Substitutions in an antibody Fv against an Edaphocola lipocalin

The target was a lipocalin family protein from Edaphocola, possibly a single domain of it. The site lay mostly on strands and their adjoining loops, with a helical proline alongside.

Target sequence: MNRMKMMTVACALLLSSCGGTDTEDADTIEIPVEHKAVVTPELLMGDWVEPNPIDADELQGIELLKDGKAKSINMETLQYANWYITEGKLALVVKSIGIHTSSIDTLIYTVERLTDKEMILKDRDVTISYTKQ

Starting Fv: VH: EVQLVESGGGLVQPGGSLRLSCAASGFTLGFYPMHWVRQAPGKGLEWVASIVASAGSTYYADSVKGRFTISADTSKNTAYLQMNSLRAEDTAVYYCARFESNKTSYWGQGTLVTVSS VL: DIQMTQSPSSLSASVGDRVTITCRASQRLGDDSYLAWYQQKPGKAPKLLIYSYDELGSGVPSRFSGSRSGTDFTLTISSLQPEDFATYYCQQSDVHTPSTFGQGTKVEIK

Every structure and binding effect described here was predicted by computation, not measured. Numbering runs sequentially along each chain and follows no antibody scheme.

At the start, heavy-chain F31, Y32 and P33 in CDR-H1 lay against target P41 and the W83–T86 strand, with CDR-H2 beside them at N82 and Y84. The light chain reached target T86, E87, I108 and R124. Each candidate was made from the parent sequence, meaning the best design up to that point.

Heavy-chain Y32R + light-chain Y34W was predicted to reduce affinity sharply compared with the parent sequence. The heavy-chain tyrosine had rested on target P41 and I85, and the light-chain one, in CDR-L1, on E87. No reliable pose emerged, though a charged arginine plausibly suited that nonpolar pair poorly.

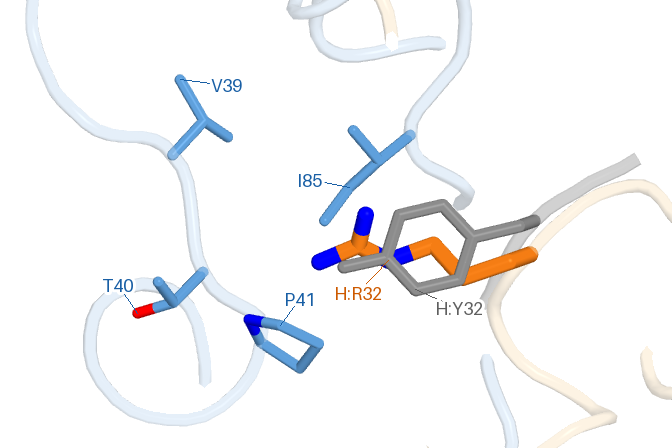
Heavy-chain Y32R overlaid on the parent pose, with the old side chain gray, the new one orange and target V39, T40, P41 and I85 blue. Here and below, any dashes link polar atoms that lie close in one sampled model; the text follows the consensus of the predictions, so the two can differ.

For heavy-chain Y32L + light-chain S93A, binding was expected to fall steeply. The serine, in CDR-L3, had only grazed target E87, so suspicion fell on the loss of the ring against P41 and I85. Hydrophobicity alone may have been insufficient there, but the candidate could not be placed with confidence.

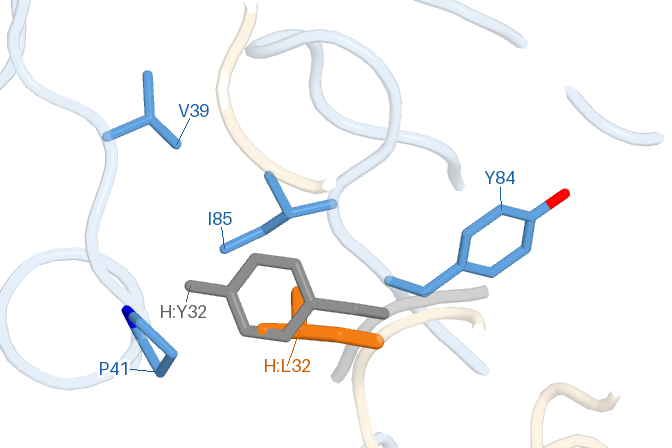
Heavy-chain Y32L overlaid on the parent pose near target P41, Y84 and I85.

For heavy-chain N102Q + light-chain Y34F, predicted affinity stayed about level, and the parent sequence was kept. The longer glutamine in CDR-H3 lost the hydrogen bond to the target V39 backbone, while phenylalanine kept the E87 contact and added K89. Heavy-chain F31 also slipped off target M45. Gains and losses may have cancelled.

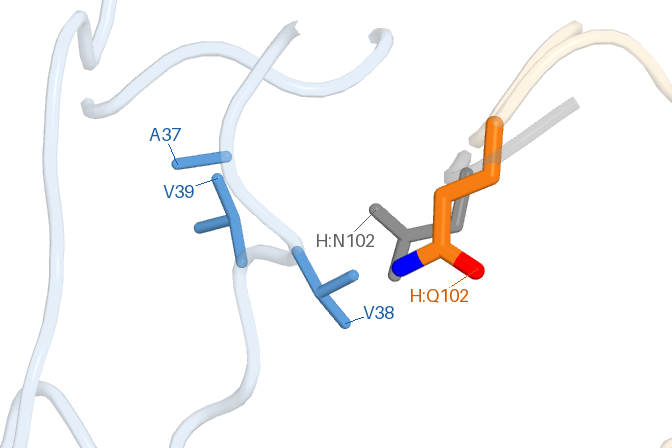
Heavy-chain N102Q beside target A37, V38 and V39.

Heavy-chain F31Y + V52I was computed to improve binding and became the parent sequence. Tyrosine kept the contacts with target P41, D67, G68 and W83 and the backbone pairing with I85, giving up M45 and K66 but hydrogen-bonding to the D67 backbone. Isoleucine lay on target Y84 as valine had, and heavy-chain N102 lost its bond to V39. The added hydroxyl was an attractive explanation, although neither substitution was tested alone.

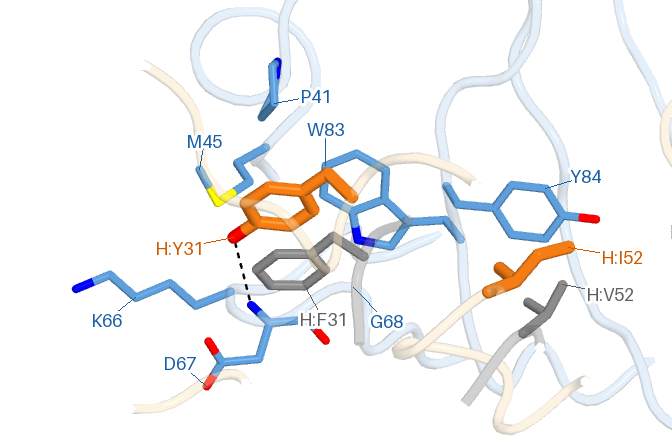
Heavy-chain F31Y + V52I with target P41, D67, G68, W83 and Y84.

With heavy-chain Y32N + light-chain D31W present, the modelled hold on the target loosened greatly. The pair removed both the ring against target P41 and I85 and the CDR-L1 carboxylate that formed a salt bridge with R124. Either loss could have mattered, and the new contacts were too uncertain to interpret.

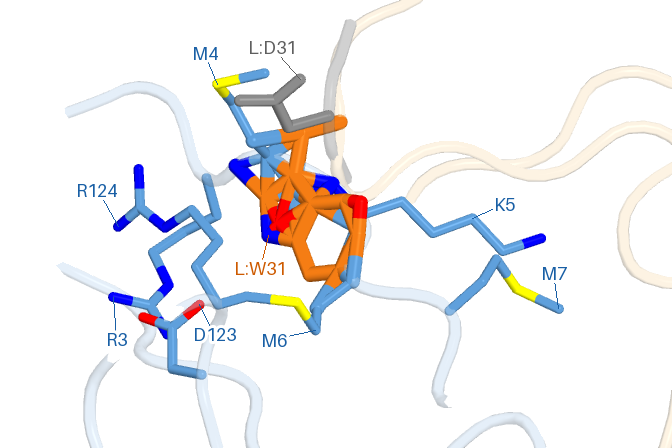
Light-chain D31W with target R3 through M7, D123 and R124.

Heavy-chain P33L + light-chain D31S was predicted to reduce affinity. Leucine retained proline's contacts with target Y84 and T86 and added a backbone hydrogen bond to I85, possible because leucine has the amide hydrogen that proline lacks. Heavy-chain E100 gained backbone bonds to target E87 and G88, and heavy-chain A55 shifted from Y84 to N82. Serine, however, only brushed target R124, so the lost salt bridge or the lost rigidity of proline may have outweighed these gains.

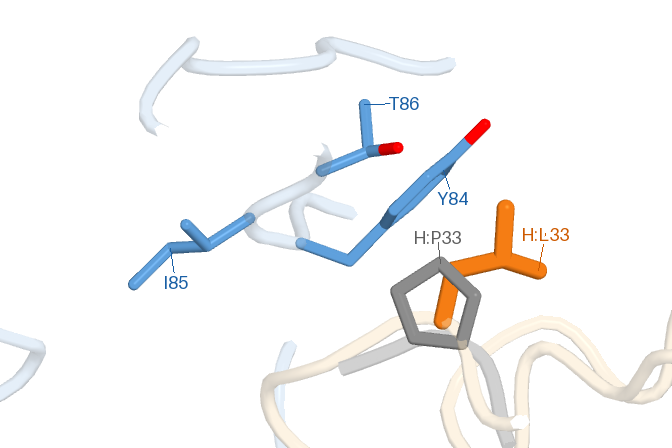
Heavy-chain P33L against target Y84, I85 and T86.

For heavy-chain Y32S + light-chain Y34R, binding was expected to drop a long way. The Fv adopted a different pose, with serine on target Y84 instead of P41 and I85, and arginine in a salt bridge with D123 instead of lying on E87. That ion pair belonged to a rearranged interface and apparently did not compensate.

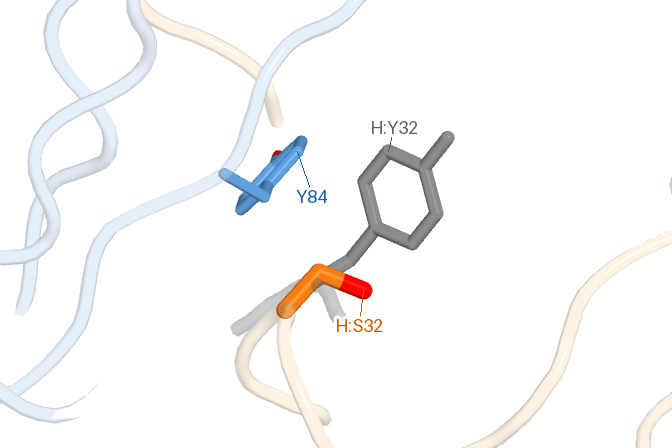
Heavy-chain Y32S near target Y84, with the parent overlaid on the new pose.

For heavy-chain P33L + light-chain Y34H, predicted affinity fell relative to the parent sequence. Leucine again bonded to the target I85 backbone and touched T86, but both it and heavy-chain A55 lost Y84. Histidine contacted target K89 in place of E87. A second setback with P33L, now with light-chain D31 retained, suggested that proline helped shape the loop.

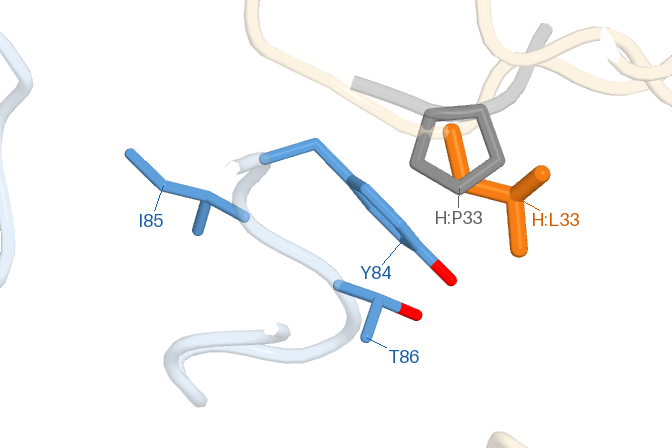
Heavy-chain P33L alongside target Y84, I85 and T86.

The computed outcome of heavy-chain Y31Q + P33S was strongly negative for binding. The candidate gave up the aromatic ring among target P41, D67, G68 and W83, together with the proline on Y84 and T86. It had no dependable pose; flexible polar side chains probably could not reproduce that packing.

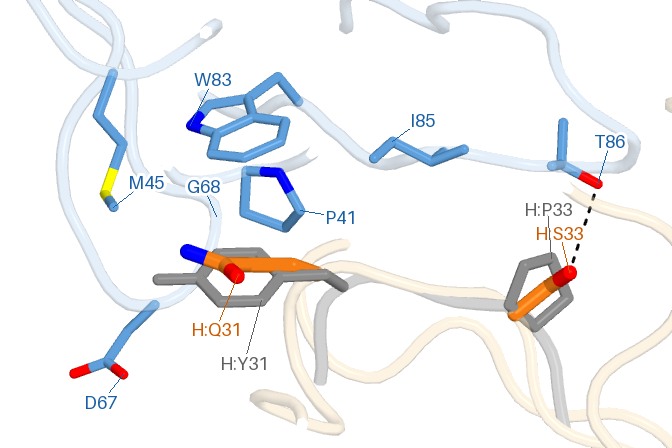
Heavy-chain Y31Q + P33S with target P41, D67, W83, I85 and T86.

With heavy-chain Y31N + light-chain Y34K, the Fv's grip was predicted to weaken severely. Asparagine was presumably too small to span target P41, W83 and the D67 backbone as tyrosine had. Lysine might in principle have paired with target E87, but there was no trustworthy pose to support that.

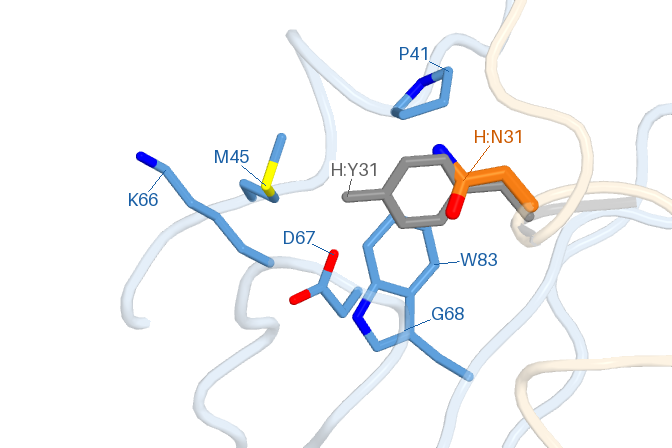
Heavy-chain Y31N overlaid on the parent pose among target P41, D67, G68 and W83.

Heavy-chain N102D + light-chain V95L was predicted to leave affinity roughly unchanged and was not carried forward. Asparagine had by now only skimmed target V38 and V39, and aspartate skimmed V38, so little seemed at stake there. In CDR-L3, leucine kept valine's contacts with target T86 and I108 and added E87.

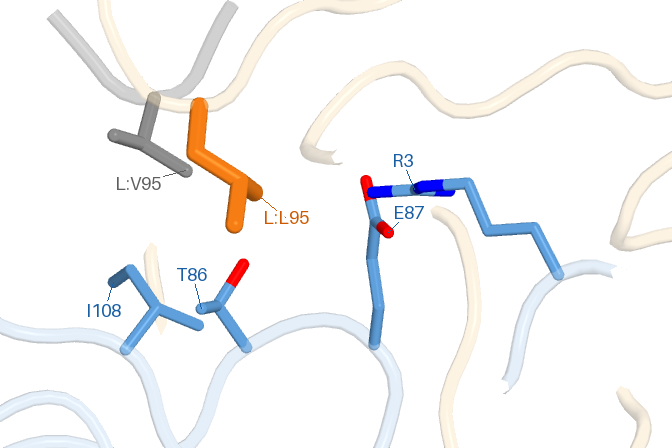
Light-chain V95L with target T86, E87 and I108.

For heavy-chain Y32M + light-chain S93E, binding was expected to fall drastically. Methionine offered a flexible chain where a flat ring had met target P41 and I85, and glutamate risked repulsion from E87, which serine had lightly touched. Both explanations remained inferences, since the complex could not be modelled confidently.

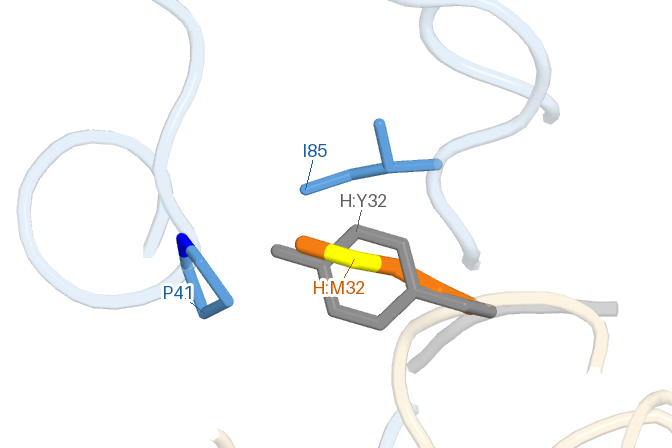
Heavy-chain Y32M with target P41 and I85.

For heavy-chain Y31S + I52V, predicted affinity dropped far below that of the parent sequence. No convincing pose was found. Valine had already sat against target Y84 in the starting design, so the likelier cause was serine vacating the space between target P41, G68 and W83.

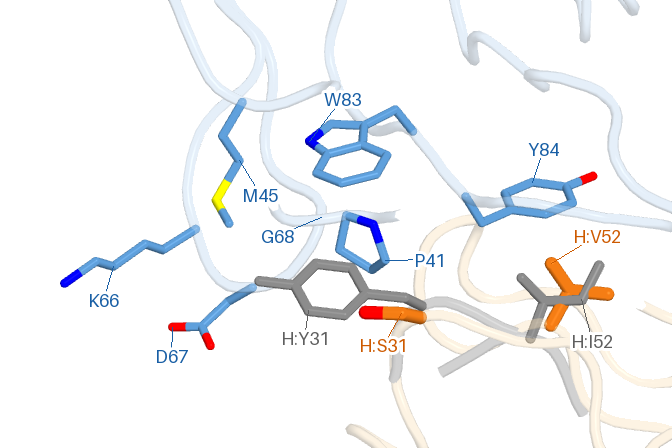
Heavy-chain Y31S + I52V overlaid on the parent pose near target P41, G68, W83 and Y84.

Heavy-chain G30I + light-chain V95L was computed to favor binding and became the parent sequence. Glycine had made no persistent contact, whereas isoleucine extended CDR-H1 onto target D67. Leucine kept target I108 but lost T86, and heavy-chain A55 moved from Y84 to N82. The earlier flat result with V95L pointed toward G30I, without isolating it.

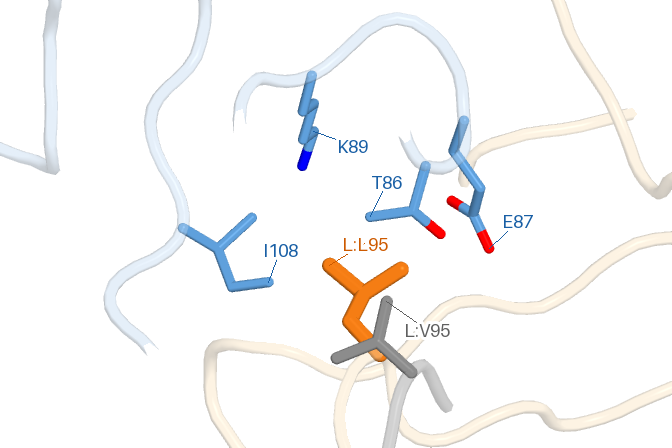
Light-chain V95L among target T86, E87, K89 and I108.

With heavy-chain S54N + light-chain D32W, the modelled hold slackened markedly. Asparagine preserved serine's contact with target G68 and its hydrogen bonds to N82 and W83, while tryptophan added K89 and D123 to aspartate's contact with I108. Heavy-chain A55 lost target N82, and a like-charge approach between light-chain E55 and target E34 disappeared. These contacts did not explain so large a decline.

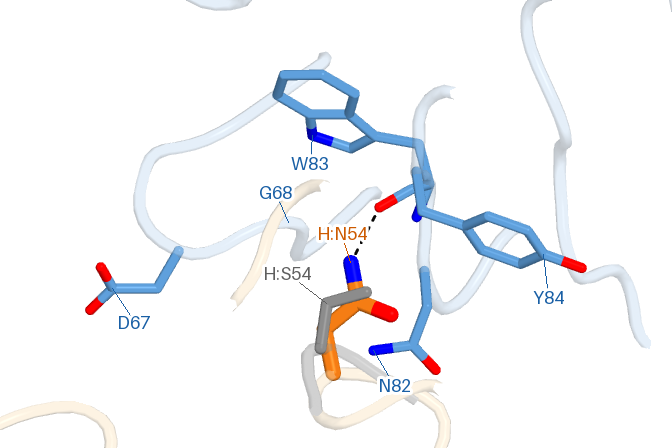
Heavy-chain S54N beside target G68, N82 and W83.

Heavy-chain F99Y + light-chain Y34T was predicted to enhance affinity and was kept. In CDR-H3, phenylalanine had lacked a steady contact, but tyrosine settled against target E87 as the smaller light-chain threonine largely withdrew from it. Heavy-chain N102 regained its bond to the target V39 backbone, and light-chain L95 reached K89. The two substitutions may have cooperated, passing E87 from one chain to the other.

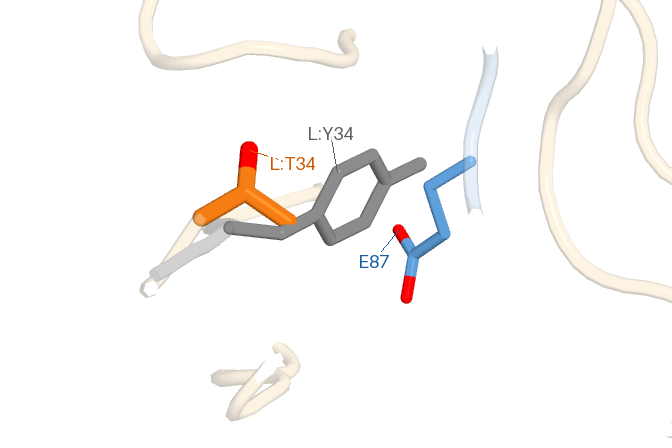
Light-chain Y34T beside target E87.

That candidate was the best overall, carrying heavy-chain G30I + F31Y + V52I + F99Y and light-chain Y34T + V95L. It was predicted to bind far better than the starting Fv, with a confidently modelled interface.

Final Fv: VH: EVQLVESGGGLVQPGGSLRLSCAASGFTLIYYPMHWVRQAPGKGLEWVASIIASAGSTYYADSVKGRFTISADTSKNTAYLQMNSLRAEDTAVYYCARYESNKTSYWGQGTLVTVSS VL: DIQMTQSPSSLSASVGDRVTITCRASQRLGDDSTLAWYQQKPGKAPKLLIYSYDELGSGVPSRFSGSRSGTDFTLTISSLQPEDFATYYCQQSDLHTPSTFGQGTKVEIK

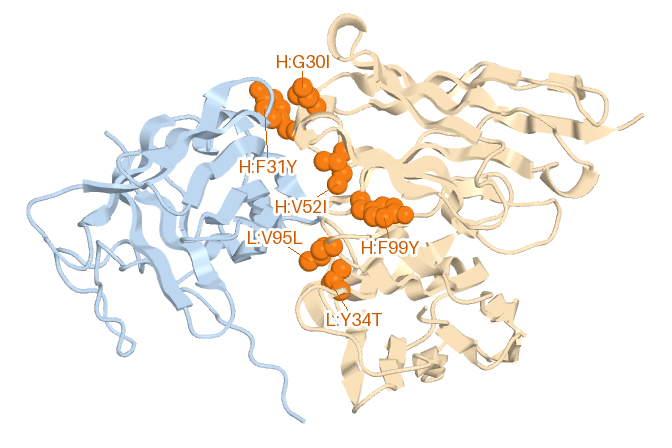
The whole final complex, with the target pale blue, the binder pale orange and side chains differing from the start as orange spheres.

Above all, the predictions favored an aromatic CDR-H1. They preferred tyrosine at heavy-chain 31, packed against target P41 and W83 and bonded to the D67 backbone, tyrosine at 32 over P41 and I85, and proline at 33 against Y84 and T86. Around that core, the favored design had isoleucines at heavy-chain 30 and 52, serine at 54, and tyrosine at 99 against target E87. Its light chain supplied aspartate at 31 for target R124, leucine at 95 for I108, and a small threonine at 34, where a ring appeared dispensable.

The predictions argued against non-aromatic residues at heavy-chain 31 or 32, against replacing heavy-chain P33, and against heavy-chain S54N + light-chain D32W. Less certainly, they disfavored removing the charge opposite target R124. Because substitutions always came in pairs, the patterns that recurred with different partners deserved the most weight, and extra contacts alone were a poor guide to predicted affinity.